# Designing a minibinder against a DUF35 domain-containing protein

The target is a DUF35 domain-containing protein from Actinomycetota.

Target sequence: MDPVRTLDTGIASGVVTVLIDEPGGGSSTIQTPAADFEAAERGVAIGRRFIPWHRIRRYRWDLPPKEFADERRVSAQVRLVLDGENGTAEEHLVSADGFETAAFAVTMLLEDVADIAGGTVTVRRVGIPWHHVREYERIPADAQTDGEAPPERPDA

Starting binder sequence: SVEELYHRLLRFLREHFPEDEPELYLVPNAEDGRSYFAVLYEGETLWVPASAESVERVMAGLRAYKARRQ

Predicted structure:
Amino acid sequence: MDPVRTLDTGIASGVVTVLIDEPGGGSSTIQTPAADFEAAERGVAIGRRFIPWHRIRRYRWDLPPKEFADERRVSAQVRLVLDGENGTAEEHLVSADGFETAAFAVTMLLEDVADIAGGTVTVRRVGIPWHHVREYERIPADAQTDGEAPPERPDA
Amino acid sequence: SVEELYHRLLRFLREHFPEDEPELYLVPNAEDGRSYFAVLYEGETLWVPASAESVERVMAGLRAYKARRQ
Repeated sequence: MDPVRTLDTGIASGVVTVLIDEPGGGSSTIQTPAADFEAAERGVAIGRRFIPWHRIRRYRWDLPPKEFADERRVSAQVRLVLDGENGTAEEHLVSADGFETAAFAVTMLLEDVADIAGGTVTVRRVGIPWHHVREYERIPADAQTDGEAPPERPDA
Repeated sequence: SVEELYHRLLRFLREHFPEDEPELYLVPNAEDGRSYFAVLYEGETLWVPASAESVERVMAGLRAYKARRQ
């Protein structure tokens, strides 16, 4: 009978998924308990492995479900411009809620509500190393919703 | 018990997903005060409350999900 494997509780709880650029194109993935993951100045440590930032496209911290006190609401946004896989700029508009600039990466929260095999709300923190970030711009909610200028999404 | 549910779910994963080598963890007393199983499968983390009802539901759902992909 195999022993029950547990994740640490508290701050180090969760699972980190690291997406790694491969030399021949494509990518590979490592999943590890968050307790075994450490972001350092030059890269990430996963147990005894060390992976420099230039090899990392992004990482994702999948957190256990938690109690949500507030409904999702309109908030300020961030225009985030990333390196695309083909060397082009990829522009994204993301919620400013939970968007933070850390020493090694930008991080943001993505609420992923999935009804897969039993229905579980998954909250994810995504980190994108600075070398994949071309720029970002914070857009206040009142500047976006004034109707002063044509909306970014003019579709009817 | 939570341990019995863990082993039941682990046995199910090994029996039905042997080539995928999914991992299973218990998260006791998460931030919401509940216990969860974490199923690591195909680069995703599926959170399952540590209850008989939720374990039965996820096992049925995963079986159906696999059948649709084959």

All structures and binding effects here are computed predictions, not measurements.

## Strand 3 and helix 2

With the starting design as the reference, G43Q in binder strand 3 is predicted to keep affinity at baseline. The backbone of Gly43 hydrogen-bonds to target Gln31 and Arg60. Gln43 keeps only the Arg60 bond but packs against and hydrogen-bonds to target Thr29, apparently an even trade.

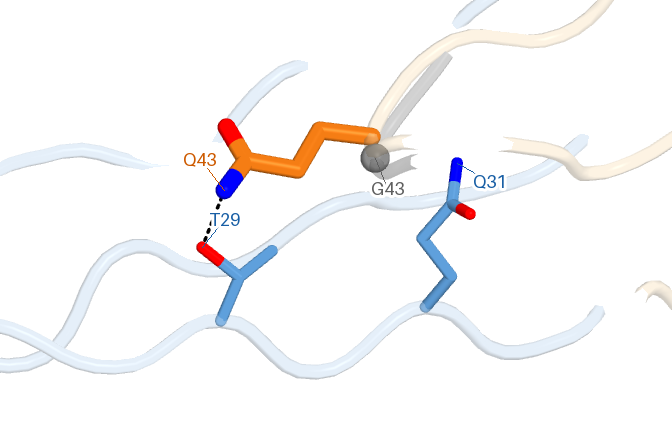
G43Q near target Thr29 and Gln31, with the old side chain gray, the new one orange and target residues blue. These views use one predicted model apiece and draw its polar contacts as dashes; the text goes by what most predictions agree on, which may be fewer bonds.

From what the model says, V58F in helix 2 likely has little effect on binding. Val58 rests on target Ala117, whereas the larger Phe58 lies against Gly118 and Gly119, and binder Tyr65 takes up the Ala117 contact. The packing is rearranged without evident benefit.

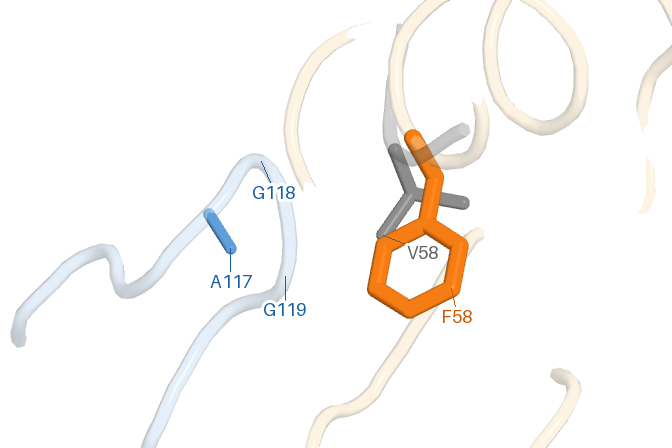
V58F beside target Ala117, Gly118 and Gly119.

With G43A in place, the binder is predicted to outbind the reference. Like glutamine, alanine gives up the backbone bond to target Gln31, keeps the one to Arg60 and reaches Thr29. Its advantage may be that a methyl group makes this contact without having to immobilize a long, flexible side chain. This mutant becomes the reference.

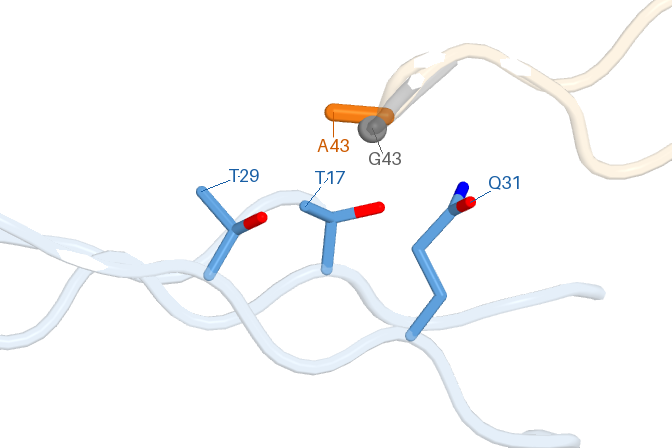
G43A with target Thr17, Thr29 and Gln31.

## Strand 1, the adjoining loop and helix 1

After P28V, in the loop following strand 1, the binder is expected to show a large loss in affinity. Pro28 only grazes target Thr6, Leu7 and Thr9, and Val28 only Thr9. Nearby binder residues gain polar contacts, but Asp32 leaves target Lys66 and Ala43 leaves Thr29. Proline restricts the backbone, so its value may lie in shaping the loop.

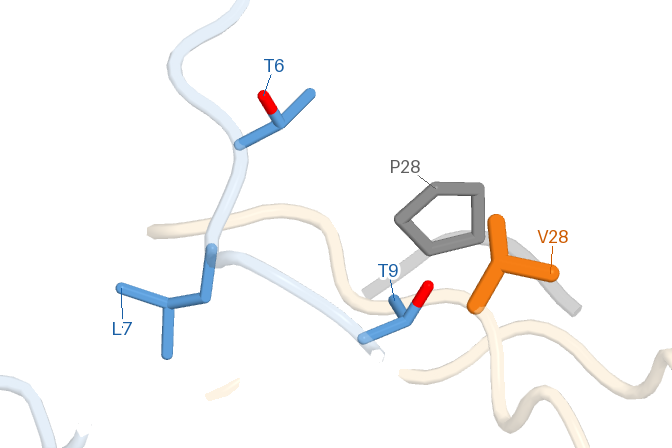
P28V near target Thr6, Leu7 and Thr9.

For Y25R in strand 1, the predicted verdict on binding is much worse. Tyr25 hydrogen-bonds to target Arg5 and packs against Arg5, Leu7 and Pro33. The mutant cannot be placed reliably on the target. Losing the ring is a plausible cause, perhaps compounded by a positive charge beside Arg5.

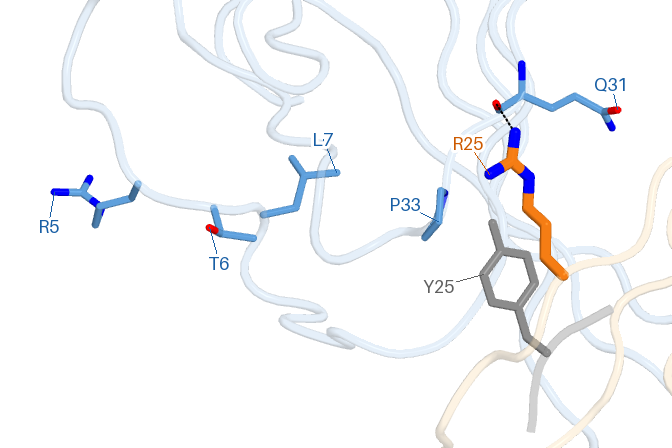
Y25R among target Arg5, Thr6, Leu7, Gln31 and Pro33.

With L10I in helix 1, the modelled binder grips the target about as well as before. Leu10 only brushes target Asp2, and Ile10 makes no consistent contact. Although binder Ala43 loses its packing on Thr29, this same-sized replacement seems tolerated.

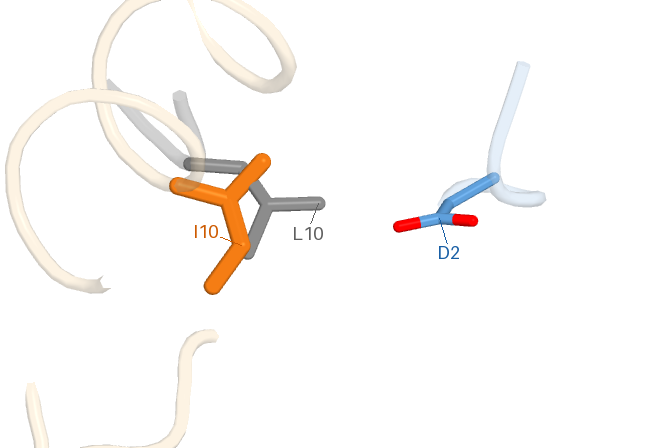
L10I near target Asp2.

Against the reference, the loop replacement D32N leaves predicted affinity about level. Asp32 lies against target Lys66. Neutral Asn32 instead packs against and hydrogen-bonds to target Glu67, while binder Glu31 forms a salt bridge with Lys66. The loop seems able to swap partners at little cost.

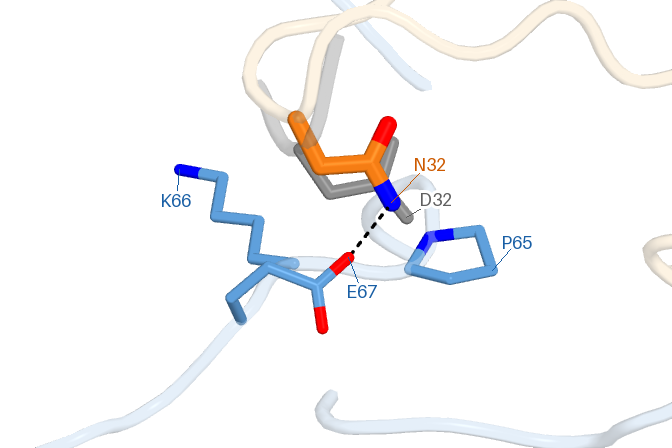
D32N beside target Pro65, Lys66 and Glu67.

According to the model, L10F likely diminishes binding. Phe10 packs against target Asp2, which leucine hardly reaches, but an aromatic ring is a poor partner for a carboxylate. Since isoleucine is tolerated, the extra bulk may also be unwelcome in helix 1.

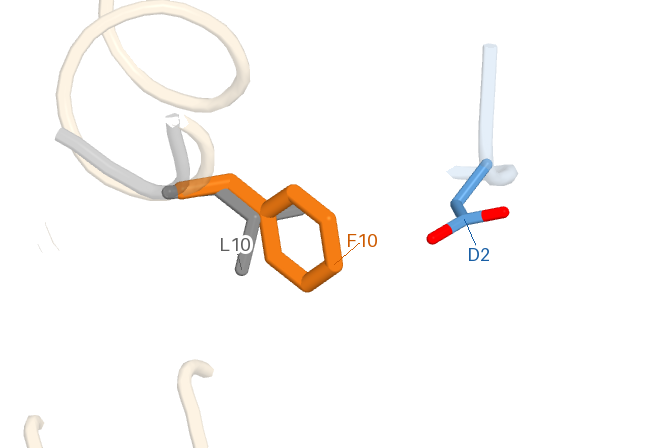
L10F next to target Asp2.

With V27E in strand 1, the binder appears in the prediction to outbind the reference. Val27 packs only against target Leu7. Glu27 keeps that contact, extends to Thr9 and Pro64, and hydrogen-bonds to Ser13 and the backbone of Gly14. Its methylene groups can supply packing while its carboxylate accepts hydrogen bonds, which probably suits this partly polar site. Other contacts shift too, with binder Pro28 settling on target Thr6 in place of Leu26, and Ala30 reaching Pro64. The new reference carries G43A and V27E.

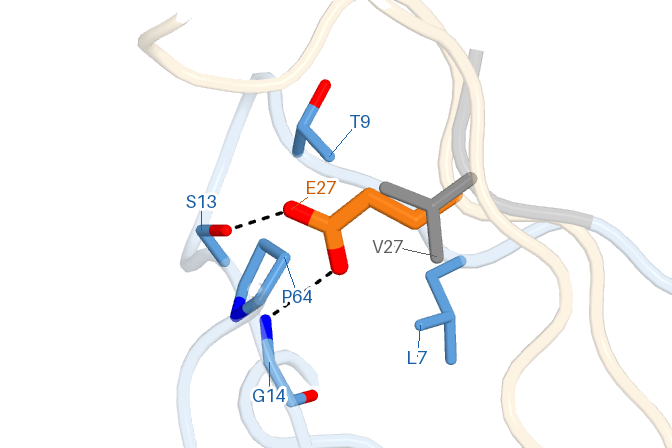
V27E with target Leu7, Thr9, Ser13, Gly14 and Pro64.

After Y25Q, the model anticipates a large loss in affinity. No dependable bound arrangement emerges to replace the contacts of Tyr25 with target Arg5, Leu7 and Pro33. Glutamine is neutral and can form hydrogen bonds, so the absent ring is a likelier common cause for this and Y25R than charge.

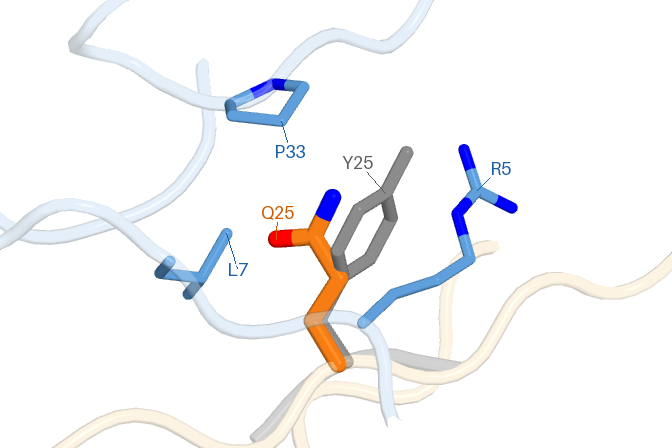
Y25Q, laid onto the earlier design's pose, with target Arg5, Leu7 and Pro33.

The computed verdict on Y25I is weaker binding, though the loss is smaller than with arginine or glutamine. Ile25 keeps the packing on target Pro33 but loses Arg5 and Leu7, and binder Glu3 and Tyr6 lose their contacts with target Val4 and Arg5. Hydrophobicity seems to do part of the job, with tyrosine's breadth needed to span the patch.

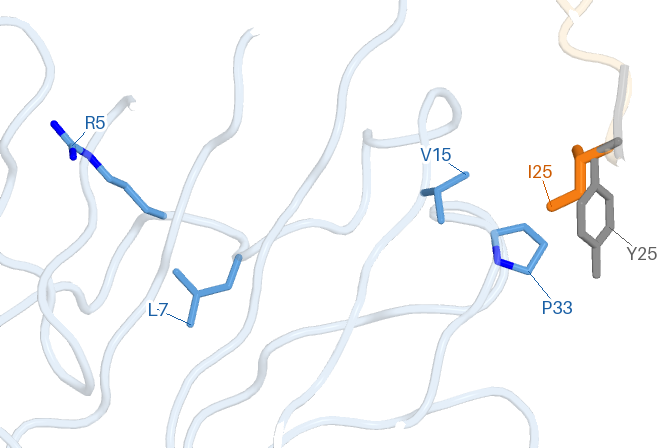
Y25I among target Arg5, Leu7, Val15 and Pro33.

With E3D in helix 1, the binder is predicted to grip the target far worse. Glu3 packs against target Val4, whereas the mutant yields no trustworthy pose. Aspartate keeps the charge but is shorter and less favorable in helices. Either could matter, though one lost contact does not explain so large an effect.

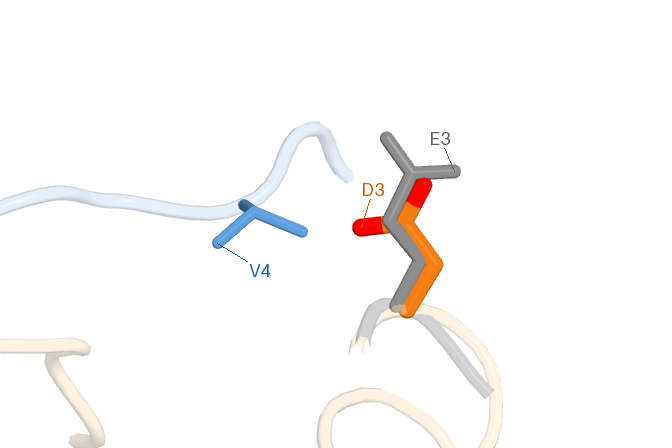
E3D, laid onto the earlier design's pose, near target Val4.

Relative to the reference, E23K in strand 1 sharply lowers predicted affinity. Glu23 forms a salt bridge with target Arg5, while Lys23 merely skims Gln31. Binder Tyr6 and Tyr25 also lose their hydrogen bonds to Arg5, suggesting that the reversed charge unsettles the whole cluster around this arginine.

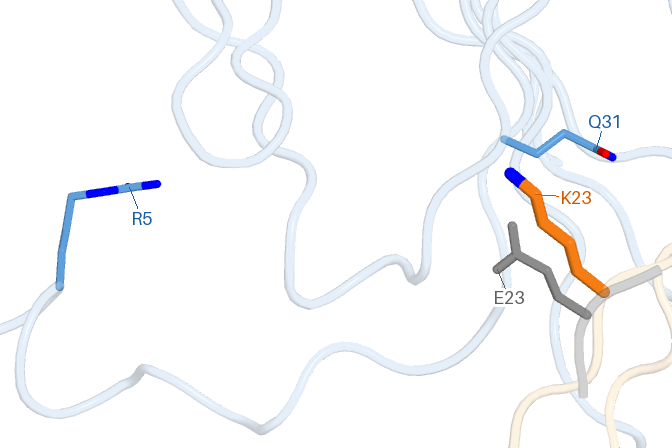
E23K with target Arg5 and Gln31.

## Helix 2 and strands 2 and 3

The model suggests that L62V in helix 2 leaves binding essentially unchanged. Leu62 packs against target Ala117, and the shorter Val62 has no lasting contact. Binder Trp47 gains packing on target Asp62 and loses a backbone hydrogen bond to Thr120. The Ala117 contact appears dispensable.

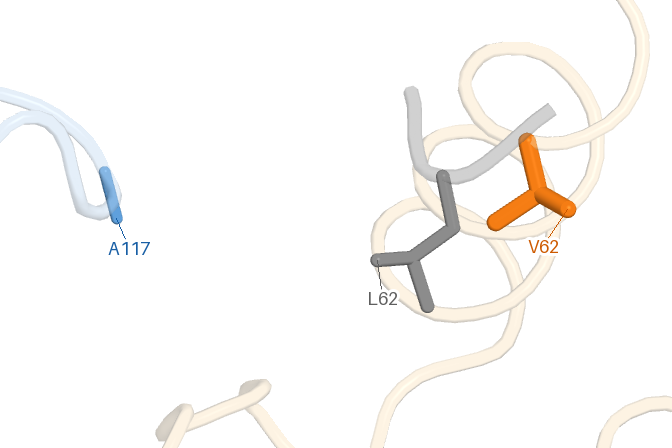
L62V near target Ala117.

With Y41L in strand 2, the binder is expected to outbind the reference. Both tyrosine and leucine scarcely reach target Gln31. Elsewhere, binder Glu27 gains packing on target Ser13 and Arg57 on Gly118, while Trp47 loses Leu7. The contacts do not clearly explain the gain, which may be indirect. Y41L joins the reference.

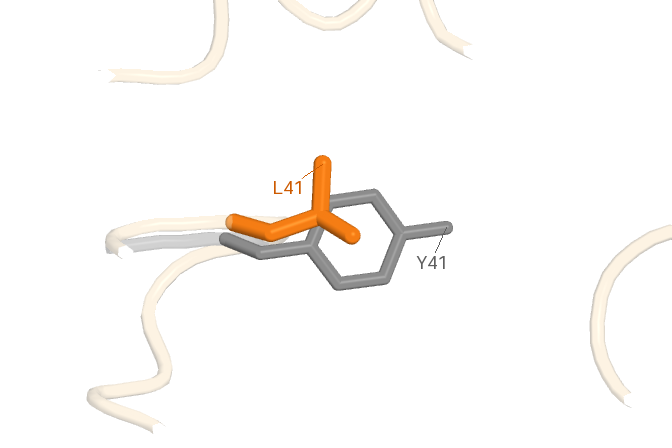
Y41L, with no target residue close enough to be drawn.

After E44Y in strand 3, the prediction is a loss in affinity. Tyr44 keeps the backbone hydrogen bond to target Gln31 but trades the salt bridge with Arg60 for packing on Val121. Binder Ala43 also leaves Thr29, and Leu46 leaves Ile116 and Gly119. The charge pair probably helps seat this strand, and Glu44 stays.

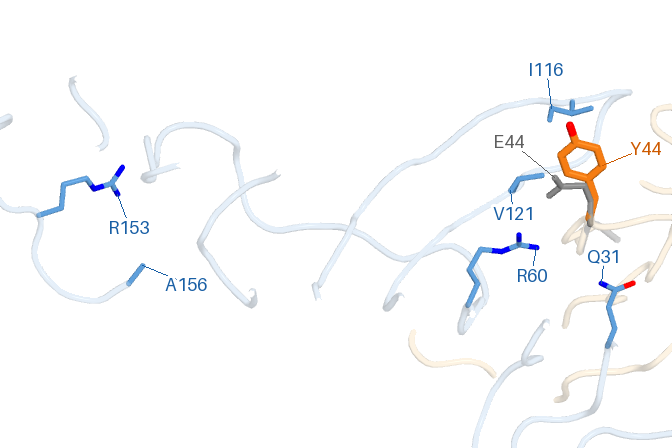
E44Y with target Gln31, Arg60, Ile116 and Val121.

## What the target wants from a binder

The best design combines G43A, V27E and Y41L. It is predicted to bind far better than the starting design, with a confidently modelled interface.

Final binder sequence: SVEELYHRLLRFLREHFPEDEPELYLEPNAEDGRSYFAVLLEAETLWVPASAESVERVMAGLRAYKARRQ

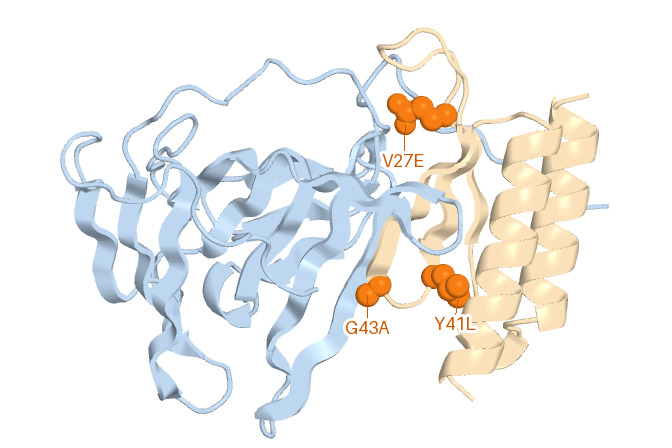
The final complex, with the target pale blue, the binder pale orange and the side chains that differ from the start as orange spheres.

Two binder strands carry much of the modelled interface. In strand 1, Leu26 pairs its backbone with target Arg5 and Leu7. Around it, the predictions favor an acid at 23 for target Arg5, tyrosine at 25 across Arg5, Leu7 and Pro33, and glutamate at 27 to reach Ser13 and Gly14. They also favor keeping Pro28 in the adjoining loop and Glu3 against target Val4.

In strand 3, they favor a small alanine at 43 against target Thr29 and glutamate at 44 for Arg60. Binder Thr45 hydrogen-bonds to target Gln31 and Asp62, and Trp47 spreads over Gly14, Val15 and Asp62 through Pro65, though neither is tested by replacement. Leucine is preferred to tyrosine at 41, while binder positions 32, 58 and 62 tolerate the replacements tried.

The predictions argue against positive charge near target Arg5, losing the ring at 25, shortening Glu3, replacing Pro28 with valine, and putting aromatic bulk at 10 or 44.